Mutating a helical minibinder against a SatD family protein

A proline in a loop, just ahead of a helix, marked one side of the site on the target, a SatD family protein from Longimonas sp. The rest of the site came mostly from the two ends of the target chain. The binder was a helical minibinder of 85 residues. All structures and effects on binding were computed, and none was measured.

Target sequence: MLHLCAVLTGDVIQSEAGATTGPIAEHLHAAHERVQPAYAEAAPHPISVFRGDSWQLVVTNPAYALHIAVAFRVAVRRHAQRDTRVAIAVDTVDALDTTQVTQSTGPAFKRSGEMLDTLEKPYRMRCVVPESAPHAVGLAASALTDMADHLATHWTDAQAQAIHLNLTARAMNRTVSQRELAEQWHPQAVSQQAFSKHLQHAHWQRLEDALERYQALLSNTIPISI

Starting binder sequence: MQELIDRAARFDPEARESLERHLAWYEKQRRQLDEAGASKEEREEIRAWARDLFDKLRAHFLKKHPGNEDAREVFAEIHRRLFDN

Co-folded model of the target and the binder:
Amino acid sequence: MLHLCAVLTGDVIQSEAGATTGPIAEHLHAAHERVQPAYAEAAPHPISVFRGDSWQLVVTNPAYALHIAVAFRVAVRRHAQRDTRVAIAVDTVDALDTTQVTQSTGPAFKRSGEMLDTLEKPYRMRCVVPESAPHAVGLAASALTDMADHLATHWTDAQAQAIHLNLTARAMNRTVSQRELAEQWHPQAVSQQAFSKHLQHAHWQRLEDALERYQALLSNTIPISI
Amino acid sequence: MQELIDRAARFDPEARESLERHLAWYEKQRRQLDEAGASKEEREEIRAWARDLFDKLRAHFLKKHPGNEDAREVFAEIHRRLFDN
Repeated sequence: MLHLCAVLTGDVIQSEAGATTGPIAEHLHAAHERVQPAYAEAAPHPISVFRGDSWQLVVTNPAYALHIAVAFRVAVRRHAQRDTRVAIAVDTVDALDTTQVTQSTGPAFKRSGEMLDTLEKPYRMRCVVPESAPHAVGLAASALTDMADHLATHWTDAQAQAIHLNLTARAMNRTVSQRELAEQWHPQAVSQQAFSKHLQHAHWQRLEDALERYQALLSNTIPISI
Repeated sequence: MQELIDRAARFDPEARESLERHLAWYEKQRRQLDEAGASKEEREEIRAWARDLFDKLRAHFLKKHPGNEDAREVFAEIHRRLFDN
């Protein structure tokens, strides 16, 4: 079946953060398990982890690609104490089995891999859309992704945790208070006021706007499965 | 058009599903262009994209069903109705 999907391909950044325990691949699987329930319909397939620190996700509803990319970056920060690079390619895939995603071929896989290989500072995350798509769609998707990348790249650990908790709750369509999220803080609860400040300093409103506009853009301009 | 979609289902249920999705999408795009009073250039940009997507759809299913004359006829007629007039 021909699908327009987003393929997310990335690799973990070997930052100078303290030593992580255990293999990076185990942390990538843990990060995915943490975020997958929030995006199960848009990305029902397991993460592929390879070469120890590289990974790939297929997102069958590309309108959620930027949501998932940001959610995964902050989950990787939580589980591996490191950020990850992410190349997002919205394009066709040659085969997609909803029960099993193999190492399939197609422009989305090829373009995400090539883009990751050429991704240069200051960017840790970038997005491309099909070459035949209207020029304005590509410009808008890229600009929204560049903004989300800028925010995510500059988060402190505390800001990234606030985003992780808040974004996961919203993506699961749960009505939870900031006090409730503050109680979930690792390693121990913080006050609602401290949680709110972390979220504000992370620029949650600007991130939310970028994610919603990206979702609206792709939902309106790309033929998406369901 | 529904006859063509039904014929697609006979050689591949996934072809019907893909056609239904892309046809609905293209109709929505044309309606939005009309409502916006879109320029000739904007309309042509969407038409060119739709043509590319339907060409890829055709290539995919013809490769999946090599030598299937019914598949060839269905996709040729869809292309003609959407893009040749």

At the start, the binder's second helix lay along target Asn220 to Ser225 and reached Met1. Its third helix covered the target loop around Pro134, along with target Leu2 and Leu4. In each round, a script mutated the running best and the variant was compared with it.

Round 1 made I46W in the third helix, where isoleucine only grazed target Pro134. The predicted effect was large and positive, and the mutation was kept. Tryptophan packed against target Pro134, Val137 and Thr221, while binder Trp25, Gln29 and Gln32 gained hydrogen bonds to target Asn220. The broad ring probably filled a space between the loop and the C-terminal stretch that isoleucine could not span.

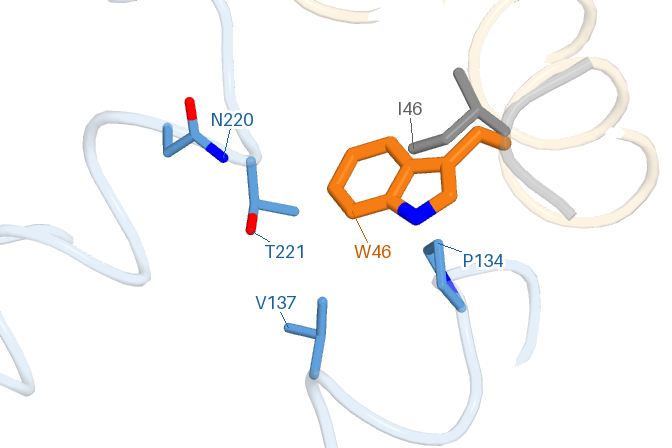
I46W with the old side chain in gray, the new one in orange, and target Pro134, Val137, Asn220 and Thr221 in blue. Each close-up shows one of several predicted models, with close polar atoms joined by dashes; the discussion ignores those that don't recur across predictions.

Round 2 combined E45T and W49F in the same helix. Glu45 rested on target Pro134, while Trp49 touched target Leu4, Pro130 and Ser132 to Pro134 and hydrogen-bonded to the Thr221 backbone. The pair had a positive predicted effect and was carried forward. Threonine stayed on Pro134, and phenylalanine kept the loop contacts while trading Leu4 and Thr221 for target Ile222. A smaller, nonpolar ring may have fitted better beside binder Trp46, though neither mutation was tested alone.

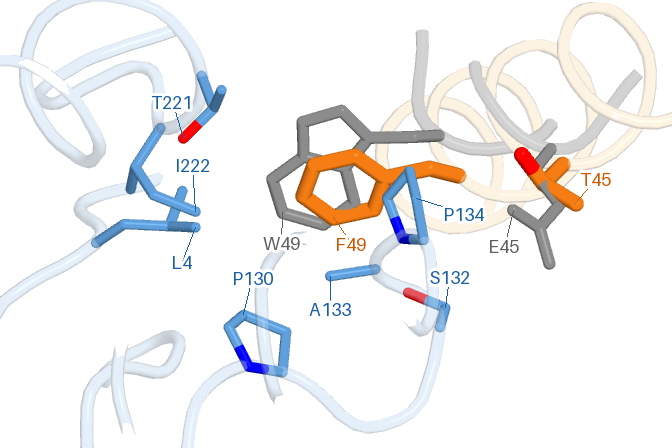
W49F and E45T with target Leu4, Pro130, Ser132 to Pro134, Thr221 and Ile222.

Round 3 tried F61Y farther along the third helix, where phenylalanine brushed target Met1. The predicted effect was strongly negative. Tyrosine packed on target Leu2, but binder His22 and Leu53 lost target Ile226, and binder Arg21 lost Met1. Accommodating the added hydroxyl may have shifted the binder against the target's chain ends.

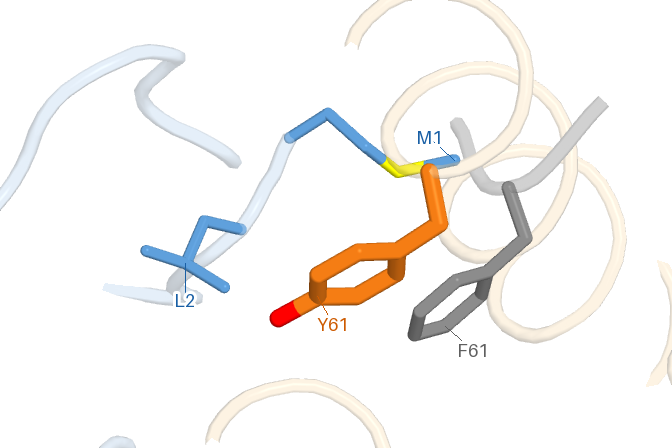
F61Y beside target Met1 and Leu2.

Round 4 made R21K in the second helix. Arginine lay against target Met1 and Ile226 and hydrogen-bonded to the side chain and backbone of Ser225. The predicted effect was about neutral, so arginine stayed. Lysine kept the packing without the hydrogen bonds, suggesting that those bonds added little.

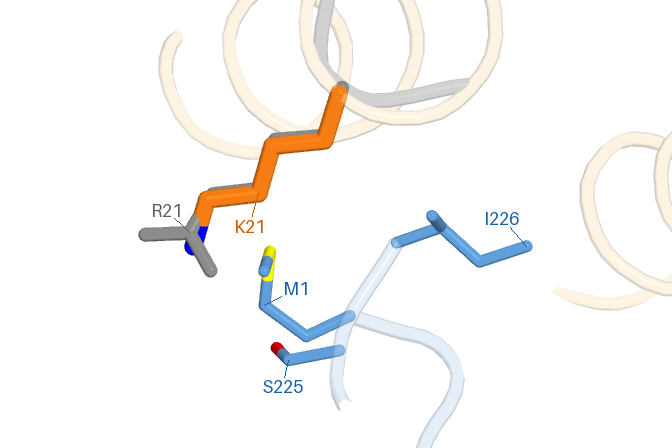
R21K with target Met1, Ser225 and Ile226.

Round 5 paired F49A with D52Q. Binder Phe49 covered the target's Pro134 loop and Ile222, and binder Asp52 hydrogen-bonded to target Ser132. A large negative effect was predicted, and the variant could not be placed reliably on the target. Losing the ring plausibly emptied a hydrophobic part of the interface, although D52Q may have contributed.

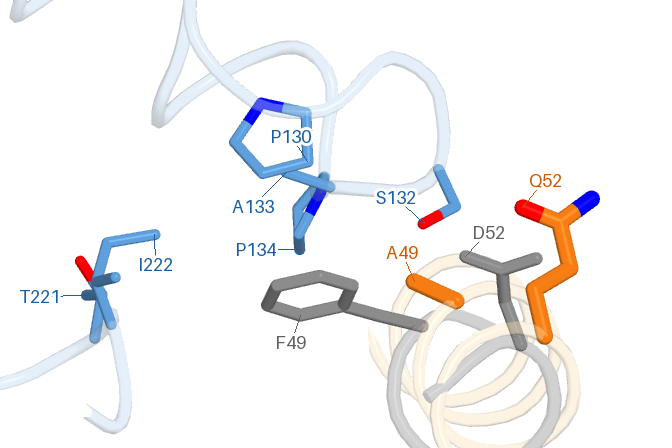
F49A and D52Q laid onto the earlier design's pose, with target Pro130, Ser132 to Pro134, Thr221 and Ile222.

Round 6 repeated R21K, now with R51E. Binder Arg21 contacted target Met1, Ser225 and Ile226, whereas Arg51 in the third helix had no lasting target contact. The prediction was essentially unchanged, and neither mutation was kept. Lysine again packed on Met1 and Ile226. Glutamate found no steady partner, which probably explains why the charge reversal was tolerated.

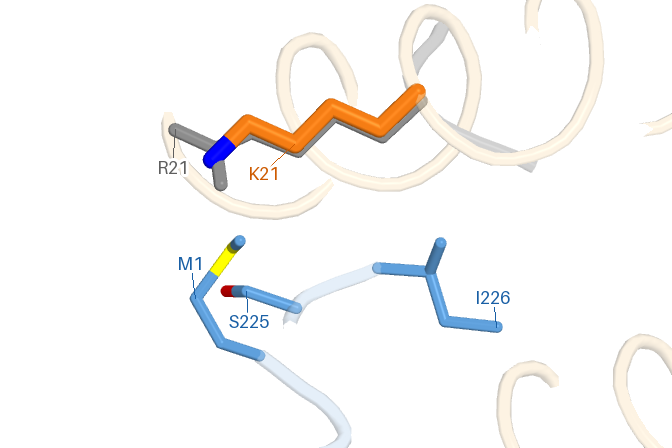
R21K, from the pairing with R51E, near target Met1, Ser225 and Ile226.

Round 7 joined R21I to F61Y, replacing the arginine on target Met1, Ser225 and Ile226 and the phenylalanine skimming Met1. The predicted effect was negative. Isoleucine packed on target Pro223 and Ser225, while tyrosine packed on Met1 and hydrogen-bonded to the target Leu2 backbone. Binder Ser18, His22 and Leu53 all lost Ile226. The setback was smaller than with F61Y alone, but both results suggested a cost to loosening the hold on the target's C-terminus.

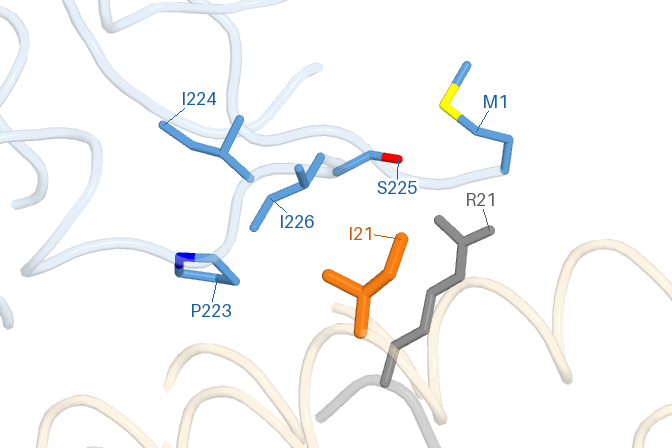
R21I with target Met1 and Pro223 to Ile226.

Round 8 made W46M and F49Y. Binder Trp46 bridged target Pro134, Val137 and Thr221, and binder Phe49 joined the loop to target Ile222. Together the mutations had a strongly negative predicted effect. Methionine scarcely reached Pro134, and tyrosine gave up target Pro130 and Ile222 while hydrogen-bonding to the Thr221 backbone. Binder Ser18, Arg21 and His22 also lost target Ile226. Poorer packing at either mutated position could account for the result.

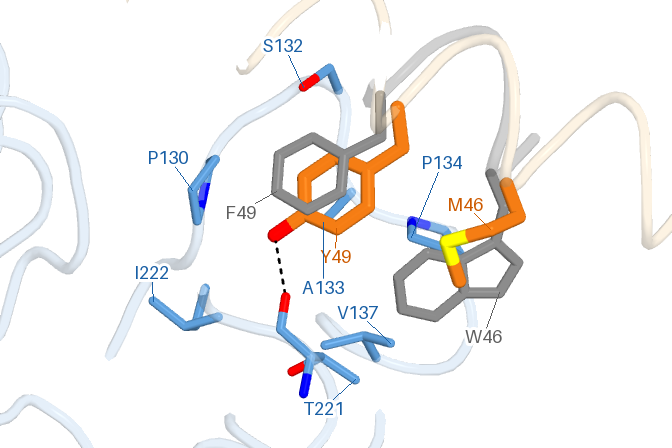
F49Y and W46M with target Pro130, Ser132 to Pro134, Val137, Thr221 and Ile222.

Round 9 shortened side chains with Q29S and L53A. Gln29, in the second helix, hydrogen-bonded to the target Asn220 backbone, and Leu53, in the third, sat against target Leu4, Pro223 and Ile226. The predicted effect was large and negative, with no dependable model of the complex. Alanine probably left a gap among those nonpolar residues, though the share due to Q29S was unknown.

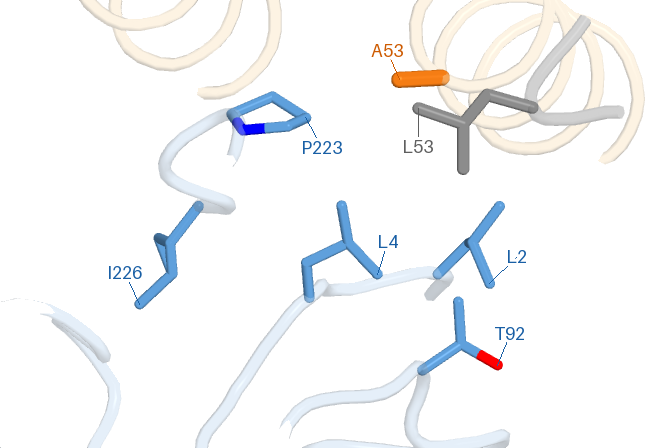
L53A with target Leu2, Leu4, Thr92, Pro223 and Ile226.

Round 10 changed only that leucine, making L53R against target Leu4, Pro223 and Ile226. Here too the predicted effect was strongly negative, and the binder's placement was uncertain. A long, charged side chain was likely a poor match for this hydrophobic patch.

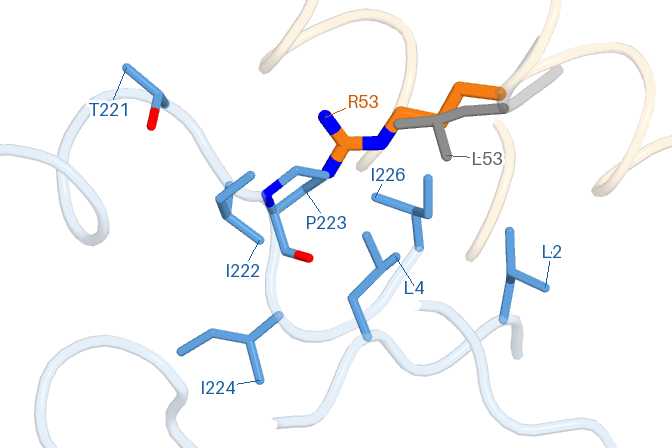
L53R laid onto the earlier design's pose, with target Leu2, Leu4, Thr221 to Ile224 and Ile226.

Round 11 combined the reversion T45E with L57Q. Binder Thr45 rested on target Pro134, and binder Leu57 lightly touched target Leu2 and Ile226. The predicted effect was positive, and this variant became the running best. The new side chains kept much the same contacts. Elsewhere, binder Ser18 replaced Glu17 on target Met1, and binder Gln32 hydrogen-bonded to target Asn220. Glutamate favors helices more than threonine does, and glutamine may suit an interface edge, but the contacts did not clearly explain the gain.

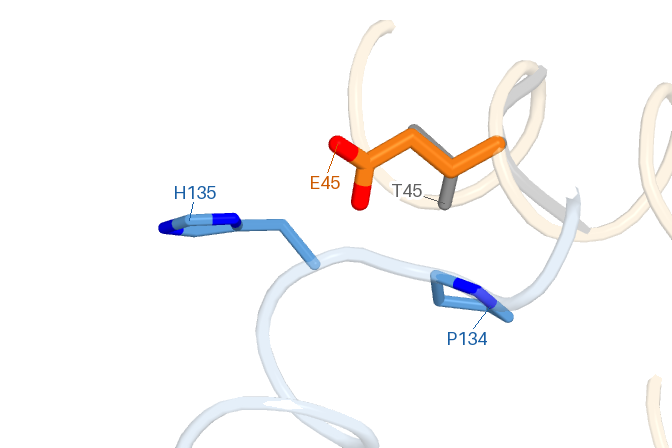
T45E beside target Pro134 and His135.

Round 12 tried R21M with L53F. The arginine touched target Met1, Ser225 and Ile226, and the leucine touched target Leu4, Pro223 and Ile226. The effect was predicted to be strongly negative. Methionine touched only Ser225, and phenylalanine kept Leu4 and Pro223, so neither reached Ile226. The ring may have been too bulky for the leucine's place, but its effect could not be separated from that of R21M.

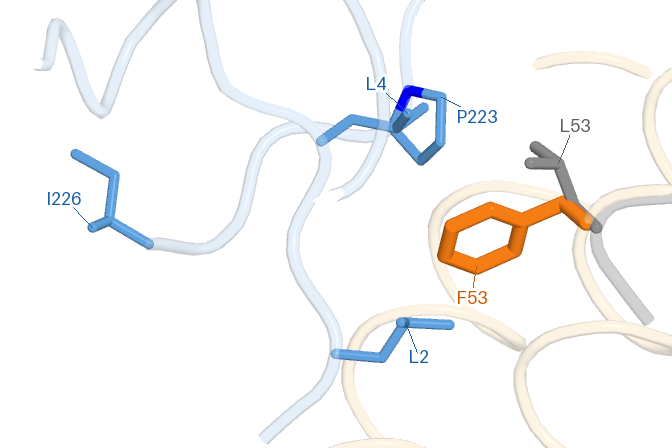
L53F with target Leu2, Leu4, Pro223 and Ile226.

Round 13 made D52I, where aspartate packed against and hydrogen-bonded to target Ser132. The predicted effect was roughly neutral, and aspartate stayed. Isoleucine still packed on Ser132, while binder Lys56 gained a hydrogen bond to target Thr92 and binder Gln57 settled onto target Leu2. The lost bond was either of little value or offset by these contacts.

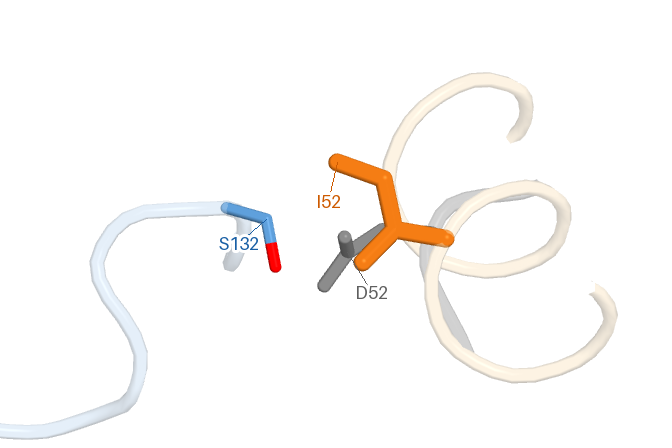
D52I beside target Ser132.

Round 14 paired W25F with the reversion Q57L. Binder Trp25 lay on target Pro223 and hydrogen-bonded to the Thr221 backbone, while binder Gln57 grazed target Leu2 and Ile226. A negative effect was predicted. Leucine made the same faint contacts, and phenylalanine kept Pro223 but lacked the ring NH needed for the hydrogen bond. Losing that bond, undoing part of round 11, or both could have been responsible.

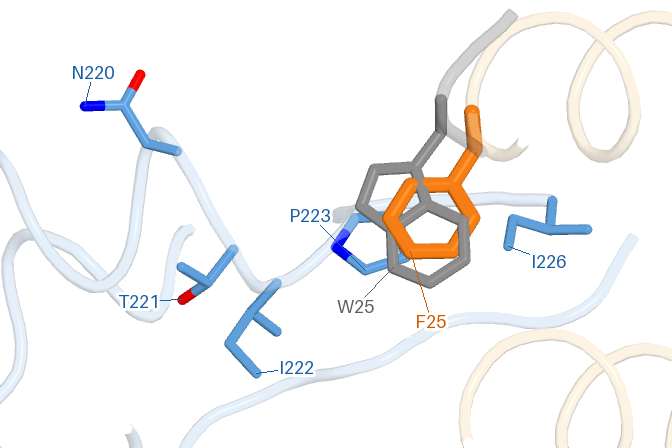
W25F with target Asn220 to Pro223 and Ile226.

Round 15 made F49Y and Q57E, changing the phenylalanine on the target's Pro134 loop and Ile222 and the glutamine near target Leu2 and Ile226. The predicted effect was negative. Glutamate packed on Leu2 and hydrogen-bonded to its backbone, while tyrosine again bonded to the target Thr221 backbone and lost Pro130 and Ile222. As with the earlier tryptophan, a polar group may have drawn the ring away from Ile222, although tyrosine was never tested alone here.

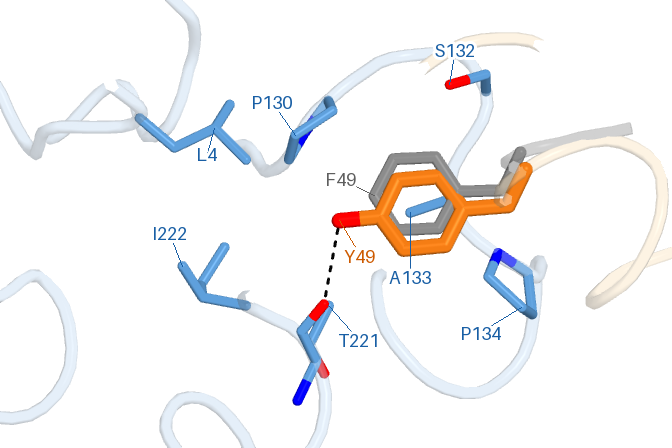
F49Y with target Leu4, Pro130, Ser132 to Pro134, Thr221 and Ile222.

Round 16 made W25V, removing the ring that lay on target Pro223 and bonded to the Thr221 backbone. The predicted effect was large and negative. Valine touched target Thr221, Ile222 and Pro223 without the hydrogen bond, and binder Glu14 and Ser18 lost their bonds to the backbones of target Met1 and Ile226. The small, branched side chain probably changed how the second helix sat.

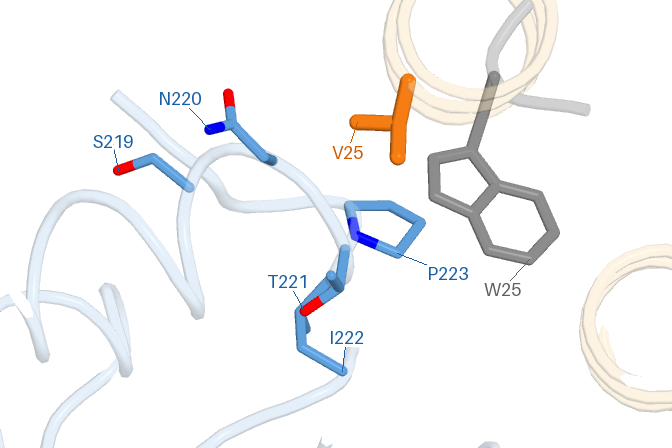
W25V with target Ser219 to Pro223.

The best design overall came from round 11. It carried I46W, W49F and L57Q, with position 45 back at glutamate. It was predicted to be far better than the start, and its interface was modelled with confidence.

Final binder sequence: MQELIDRAARFDPEARESLERHLAWYEKQRRQLDEAGASKEEREEWRAFARDLFDKQRAHFLKKHPGNEDAREVFAEIHRRLFDN

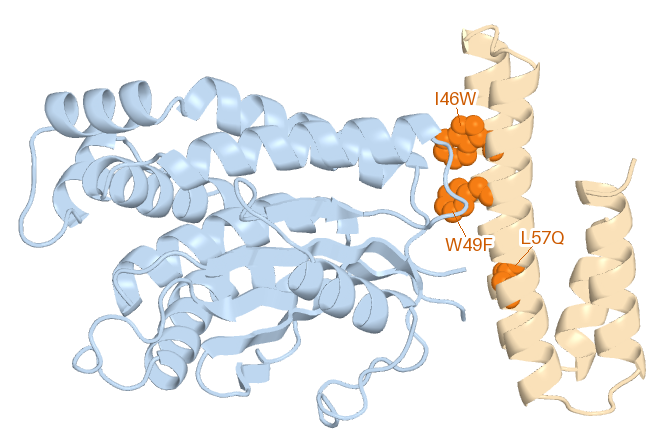
The final complex, with the target in pale blue, the binder in pale orange, and the side chains changed by I46W, W49F and L57Q as orange spheres.

For this target, the predictions favored a closely fitted hydrophobic core at binder positions 25, 46, 49 and 53. The clearest evidence was for tryptophan at 46, spanning target Pro134, Val137 and Thr221, and tryptophan at 25, lying on target Pro223 and bonding to the Thr221 backbone. Mostly paired mutations pointed to phenylalanine at 49, between the target loop and Ile222, and leucine at 53, against target Leu4, Pro223 and Ile226.

Around that core, the favored design used polar second-helix residues to hold target Met1, Asn220 and Ile226, and had glutamate at 45 together with glutamine at 57. Lysine at 21, glutamate at 51 and isoleucine at 52 were tolerated. The predictions disfavored variants with small side chains in the core, arginine or phenylalanine at 53, or tyrosine at 49 or 61. Several of these gained a hydrogen bond while losing contact with target Ile226, a trade that the predictions did not reward.